Student: An arginine, with its flat, positively charged tip, stands on a strand of Brevundimonas 4a-hydroxytetrahydrobiopterin dehydratase. What suits a nanobody to the surface around it?

The target is: MVQPIPPSDIADAVAALEHWRYDPERRAIHRSLVFPGFVQALAAMVEIGFAAERANHHPEWFNVYDRLDIWLTTHDADGLSEKDLDLARSVDRLVAGRLATA

The starting nanobody is: QVKLQQSGGGLVQPGGSLRLSCAASESISSSYEMGWYRQAPGNQRELVATIYSDGLTFYADSVKGRFTISRDNAKNTVYLQMNNLEPGDTAVYYCNLYIISRRAPPGDYWGQGTQVTVSS

Tutor: The structures and binding changes we discuss all come from computation, not experiment. Each step mutates the parent, meaning the best binder so far. Numbering is sequential along each chain and follows no antibody scheme.

Student: What comes of p.Ser31Glu with p.Pro106Leu?

Tutor: The pair is predicted to be very harmful. In the parent, CDR1 Ser31 hydrogen-bonds to the target's Asp23 and Glu25 backbone, while CDR3 Pro106 rests on target Ser32. The variant cannot be placed reliably. Glutamate may be repelled by those acidic neighbours, though either mutation could be responsible.

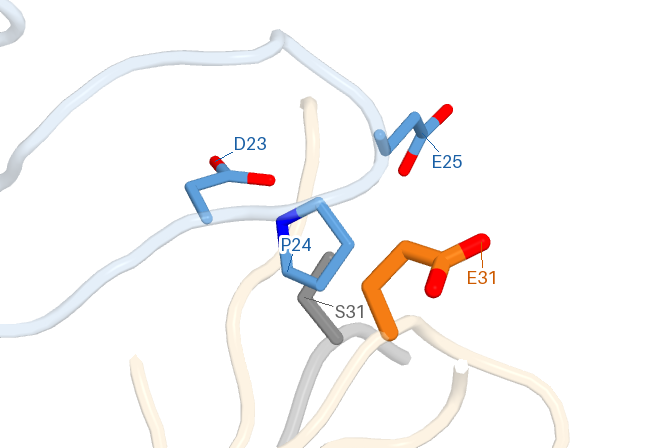
The p.Ser31Glu mutation beside target Asp23 and Glu25, with the old side chain gray, the new one orange and the target blue. Here and below, any dashes link polar atoms that lie close in one sampled model; the discussion ignores those that don't recur across predictions.

Student: And p.Leu56Ile with p.Tyr98Asp?

Tutor: This step is predicted to be severely harmful, and its binding arrangement is uncertain. CDR2 Leu56 ordinarily nestles against target Ile10, Ala11 and Tyr22, and CDR3 Tyr98 lies against that arginine, Arg21. Isoleucine branches differently and aspartate removes a broad ring, so both could disturb packing.

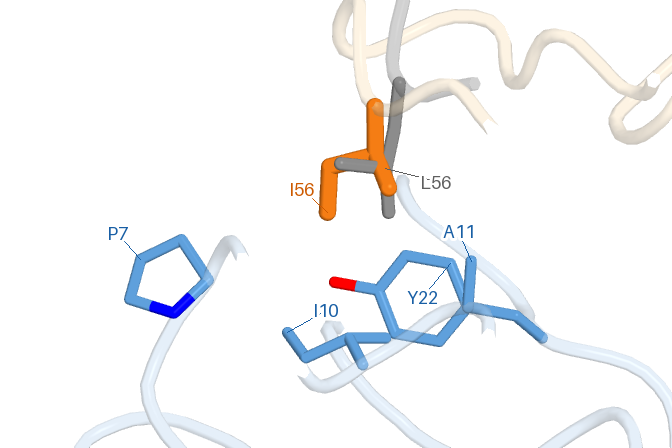
The p.Leu56Ile mutation among target Ile10, Ala11 and Tyr22.

Student: What about p.Ser29Asn and p.Tyr52His?

Tutor: Together they are predicted to be very harmful. CDR1 Ser29 only grazes target Glu25, whereas CDR2 Tyr52 leans on target Tyr22. The smaller, more polar histidine is the likelier cause, but there is no dependable structure to check.

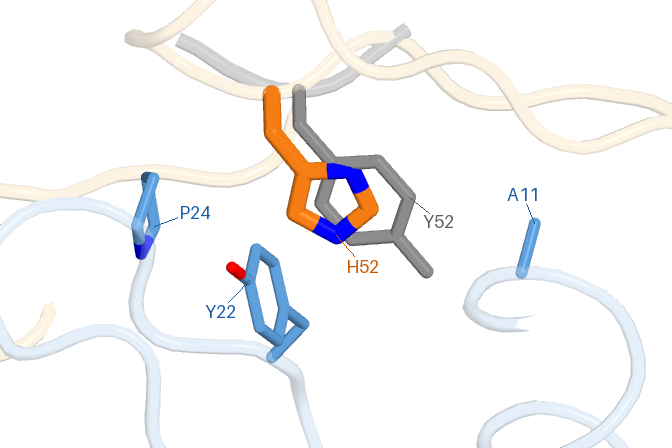
The p.Tyr52His mutation near target Ala11, Tyr22 and Pro24.

Student: How does p.Ile100Trp fare alone?

Tutor: It is predicted to be highly harmful. Ile100, in CDR3, fits against target Asp23 and His30, and with tryptophan no convincing complex emerges. The double ring may be too large for that space.

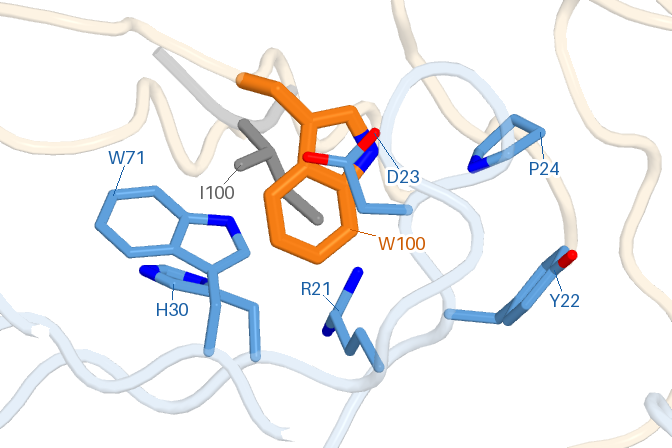
The p.Ile100Trp mutation with target Arg21, Asp23, His30 and Trp71.

Student: What do p.Phe58Tyr and p.Ala104Arg do?

Tutor: They are predicted to be helpful, and both enter the parent. In CDR2, Tyr58 covers target Ala11, Asp12 and Ala15 as phenylalanine does. In CDR3, Arg104 merely brushes target Arg67, like alanine, and binder Arg103 loses its backbone hydrogen bond to that residue. A hydroxyl might suit the partly polar helix surface, but the contacts do not explain the gain.

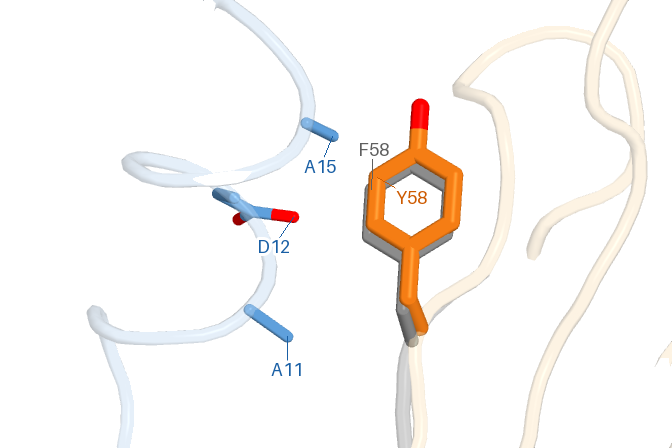
The p.Phe58Tyr mutation against target Ala11, Asp12 and Ala15.

Student: Then p.Arg103Tyr?

Tutor: That is predicted to be harmless, ranking about level, so the parent stays. Arg103 now only skims target Arg67. Tyrosine makes the backbone hydrogen bond there and meets target Phe62, which shows that added contacts need not improve a design.

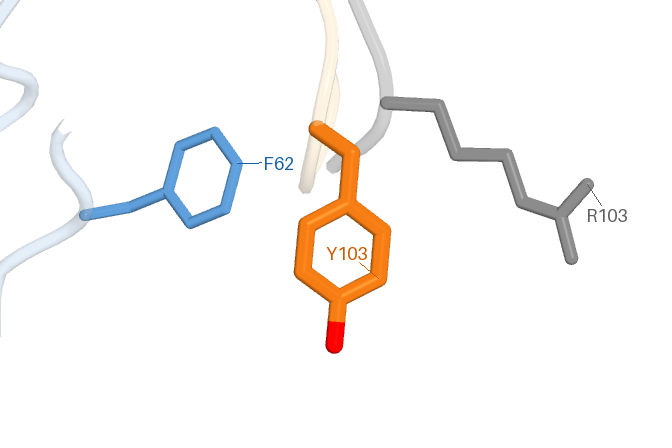
The p.Arg103Tyr mutation beside target Phe62.

Student: What happens with p.Ser30Gly?

Tutor: Glycine is predicted to be helpful and is carried forward. This CDR1 position hardly reaches target Glu25 either way. Elsewhere, binder Arg103 recovers its packing against target Phe62 and its backbone bond to target Arg67. Perhaps glycine's backbone freedom lets the nanobody settle differently.

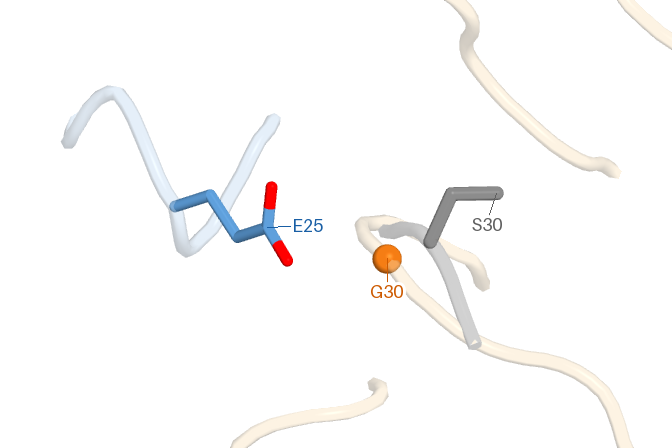
The p.Ser30Gly mutation near target Glu25.

Student: Suppose p.Asp54Gly, p.Tyr58Met, p.Tyr98Leu and p.Arg104Val come together?

Tutor: The combination is predicted to be very harmful, leaving no trustworthy placement. In the parent, CDR2 Asp54 touches target Pro24, Tyr58 covers the target helix, Tyr98 meets target Arg21, and Arg104 is peripheral. Losing both rings and the aspartate side chain plausibly strips away packing, but the blame cannot be divided.

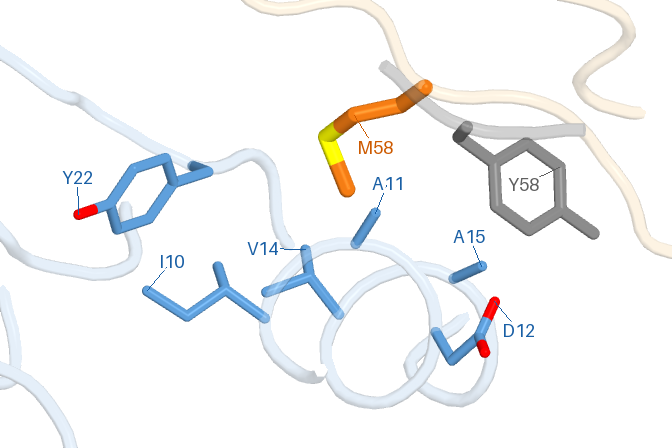
The p.Tyr58Met mutation with target Ala11, Asp12 and Ala15.

Student: And p.Tyr58Leu by itself?

Tutor: Leucine is predicted to be harmful. It keeps tyrosine's contacts with target Ala11 and Ala15 but loses Asp12. A longer, flatter side chain seems to span this helix better.

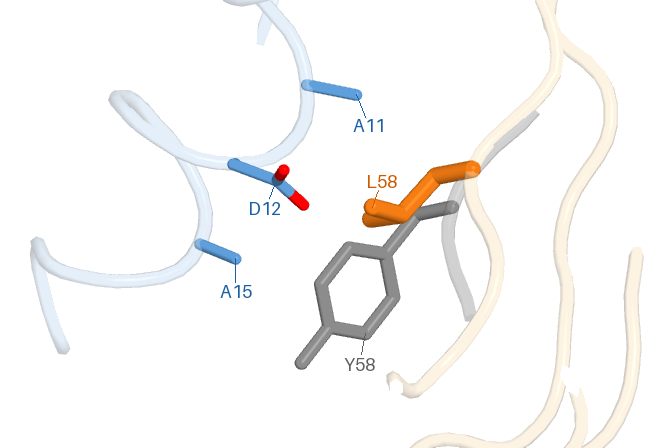
The p.Tyr58Leu mutation beside target Ala11, Asp12 and Ala15.

Student: What of p.Tyr52Trp, p.Ser101Arg, p.Arg103Tyr and p.Gly107Ala?

Tutor: This set is predicted to be helpful, and it gives the new parent. Trp52 keeps the contact with target Tyr22 and also reaches Ala11 and Pro24, nonpolar surfaces suited to a larger ring. In CDR3, position 101 still only grazes target Trp71, Tyr103 preserves arginine's contacts with target Phe62 and Arg67, and position 107 still has no lasting partner. Binder Glu33, in CDR1, stops packing against target Arg21 but retains their salt bridge. Trp52 is a tempting explanation, although no variant isolates it.

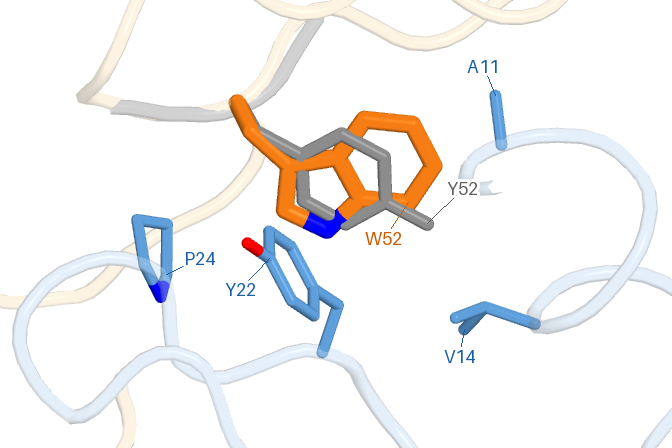
The p.Tyr52Trp mutation among target Ala11, Tyr22 and Pro24.

Student: How does p.Tyr98Gln compare?

Tutor: It is predicted to be very harmful. Glutamine trades the ring's packing against target Arg21 for a hydrogen bond. Other CDR3 contacts shift too: Arg102 gains target Trp71 and Tyr103 gains packing against target Val64 and Arg67, while Pro105 and Pro106 let go of target Arg67 and Ser32. The ring may both support the arginine and position the loop, which a hydrogen bond apparently cannot make up for.

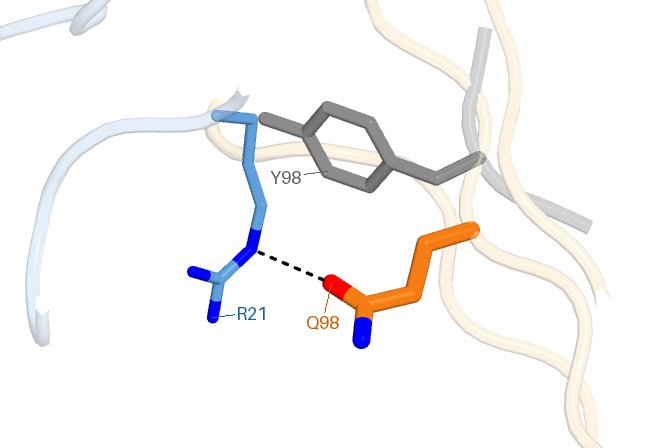
The p.Tyr98Gln mutation next to target Arg21.

Student: What follows from p.Ser31Val, p.Glu33Gln, p.Tyr58Arg and p.Tyr98Arg?

Tutor: They are predicted to be severely harmful, with no reliable complex. Valine lacks the hydroxyl that Ser31 offers target Asp23, and glutamine lacks the charge for a salt bridge to target Arg21. Arginines replace the rings on the target's helix and Arg21, in the latter case probably bringing like charges together. Any of these could contribute.

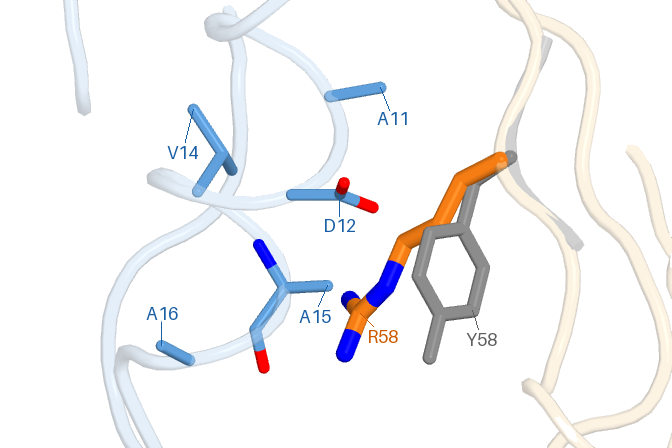
The p.Tyr58Arg mutation, laid onto the parent's pose, with target Ala11, Asp12 and Ala15.

Student: And p.Tyr98Gln paired with p.Pro105Trp?

Tutor: That pairing is predicted to be very harmful. The parent's Tyr98 and Pro105 rest on target Arg21 and Arg67 respectively, while the variant's position is unresolved. Since the glutamine alone is so costly, this says little about tryptophan.

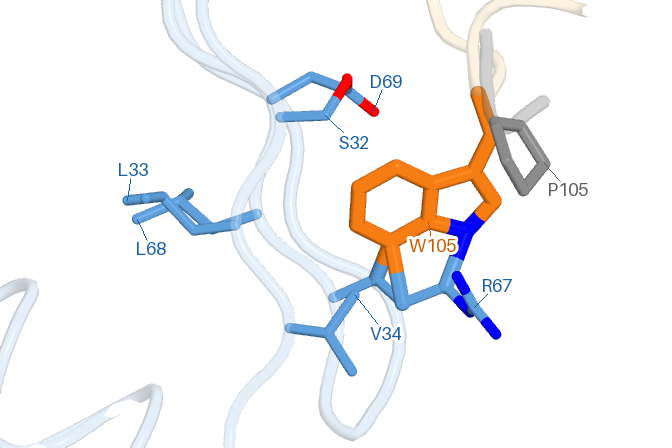
The p.Pro105Trp mutation near target Ser32, Val34 and Arg67.

Student: What does the reversal p.Arg104Ala do?

Tutor: It is predicted to be harmless, with no clear gain, so the parent keeps arginine. Both side chains only brush target Arg67, although binder Tyr103 loses its backbone bond there. This hints that Tyr58 matters more in the earlier pairing, but the surrounding sequence now differs.

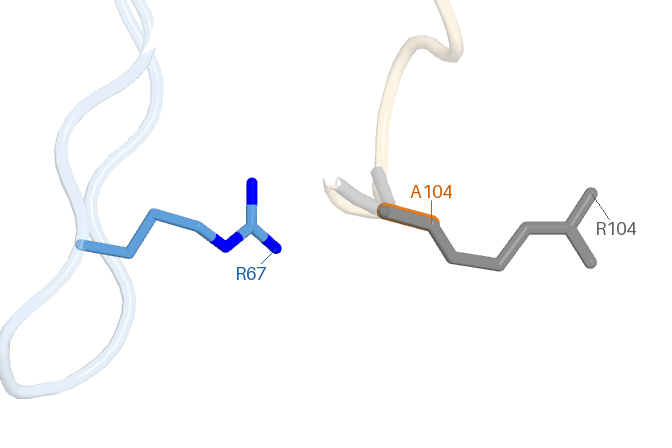
The p.Arg104Ala mutation beside target Arg67.

Student: How about p.Ser31Ala with p.Tyr98Phe?

Tutor: Removing both hydroxyls is predicted to be harmful. Phe98 still lies against target Arg21. Ala31 touches target Glu25 but gives up serine's hydrogen bonds to that residue's backbone and to target Asp23. Those bonds are the visible loss, though the tyrosine hydroxyl may also count.

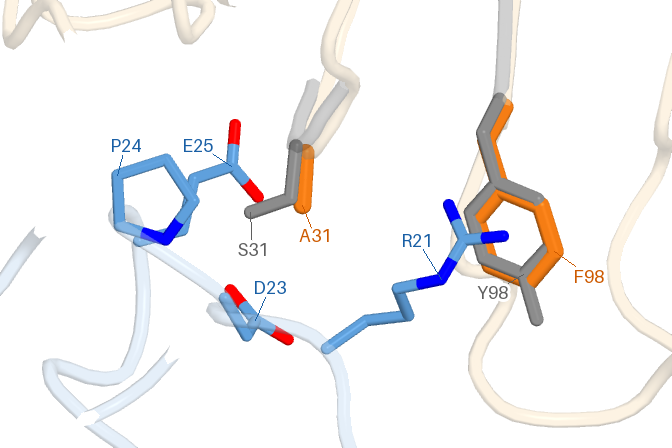
The p.Ser31Ala and p.Tyr98Phe mutations with target Arg21, Asp23 and Glu25.

Student: Where do p.Gly30Ala, p.Ser31Thr, p.Tyr98His and p.Arg104Ile lead?

Tutor: As a group, they are predicted to be highly harmful. Ala30 loses glycine's faint touch on target Glu25, and Thr31 bonds to target Asp23 but no longer to the Glu25 backbone. His98 still meets target Arg21, and Ile104 remains marginal. Binder Glu33 and Pro106 gain packing against target Arg21 and His30 respectively. Threonine's extra methyl, the smaller ring or the loss of glycine might each impair the fit.

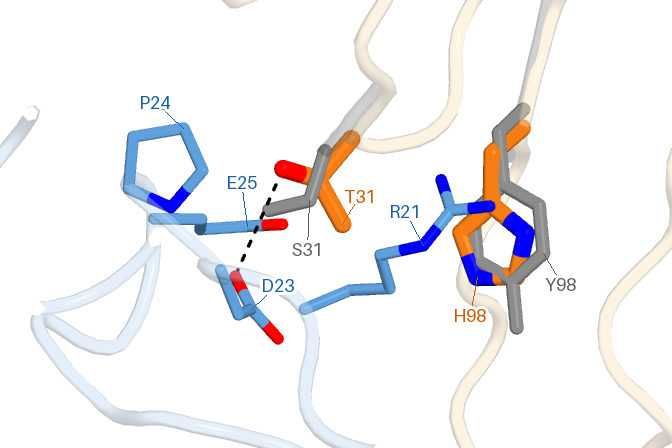
The p.Ser31Thr and p.Tyr98His mutations with target Arg21, Asp23 and Glu25.

Student: And p.Ser31Val with p.Glu33Arg?

Tutor: These are predicted to be very harmful, and no credible arrangement appears. Valine cannot supply serine's hydrogen bonds to target Asp23 and Glu25, and arginine puts a positive charge where glutamate pairs with target Arg21. Repulsion is plausible, but it is not tested separately.

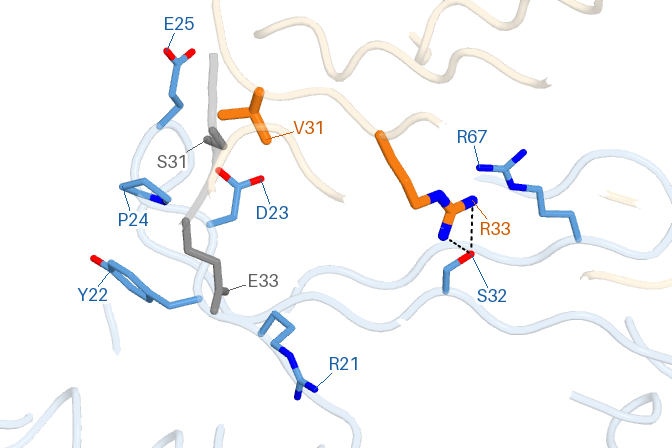
The p.Ser31Val and p.Glu33Arg mutations near target Arg21, Asp23 and Glu25.

Student: Which design comes out best overall?

Tutor: The one carrying p.Ser30Gly, p.Tyr52Trp, p.Phe58Tyr, p.Ser101Arg, p.Arg103Tyr, p.Ala104Arg and p.Gly107Ala. Its predicted binding is far better than the starting nanobody's, and its interface is modelled with confidence.

Its sequence is: QVKLQQSGGGLVQPGGSLRLSCAASESISGSYEMGWYRQAPGNQRELVATIWSDGLTYYADSVKGRFTISRDNAKNTVYLQMNNLEPGDTAVYYCNLYIIRRYRPPADYWGQGTQVTVSS

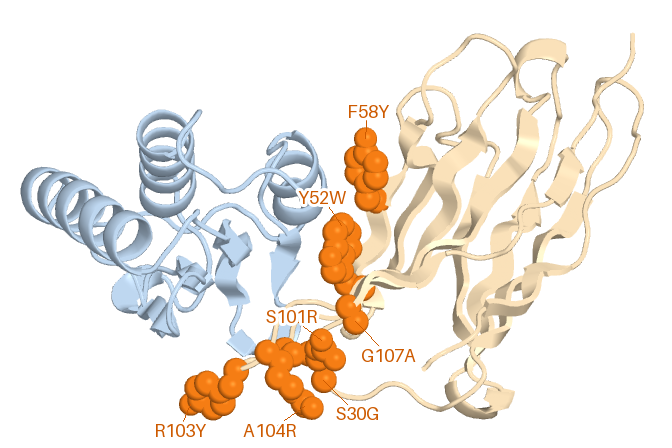
The whole final complex, with the target pale blue, the binder pale orange and side chains that differ from the start as orange spheres.

Student: So what does this target want from a binder?

Tutor: Around target Arg21, the predictions favor tyrosine at binder position 98 and a negative charge at 33. Beside target Asp23 and Glu25, they favor a small hydrogen-bonding serine at 31, preceded by glycine. The evidence for Ser31 and Glu33 comes only from combined mutations.

Across the target's helix and Tyr22, they favor broad CDR2 rings, Tyr58 and probably Trp52, alongside Leu56. The modelled interface also retains a salt bridge from framework Lys64 to target Asp12, and the packing of both CDR3 prolines. Binder positions 103 and 104 look more tolerant, accepting arginine or tyrosine and arginine or alanine respectively.

The predictions argue against giving up the rings at 58 and 98, or enlarging Ile100 to tryptophan. Less directly, they also warn against an acid at 31 or a positive charge facing target Arg21.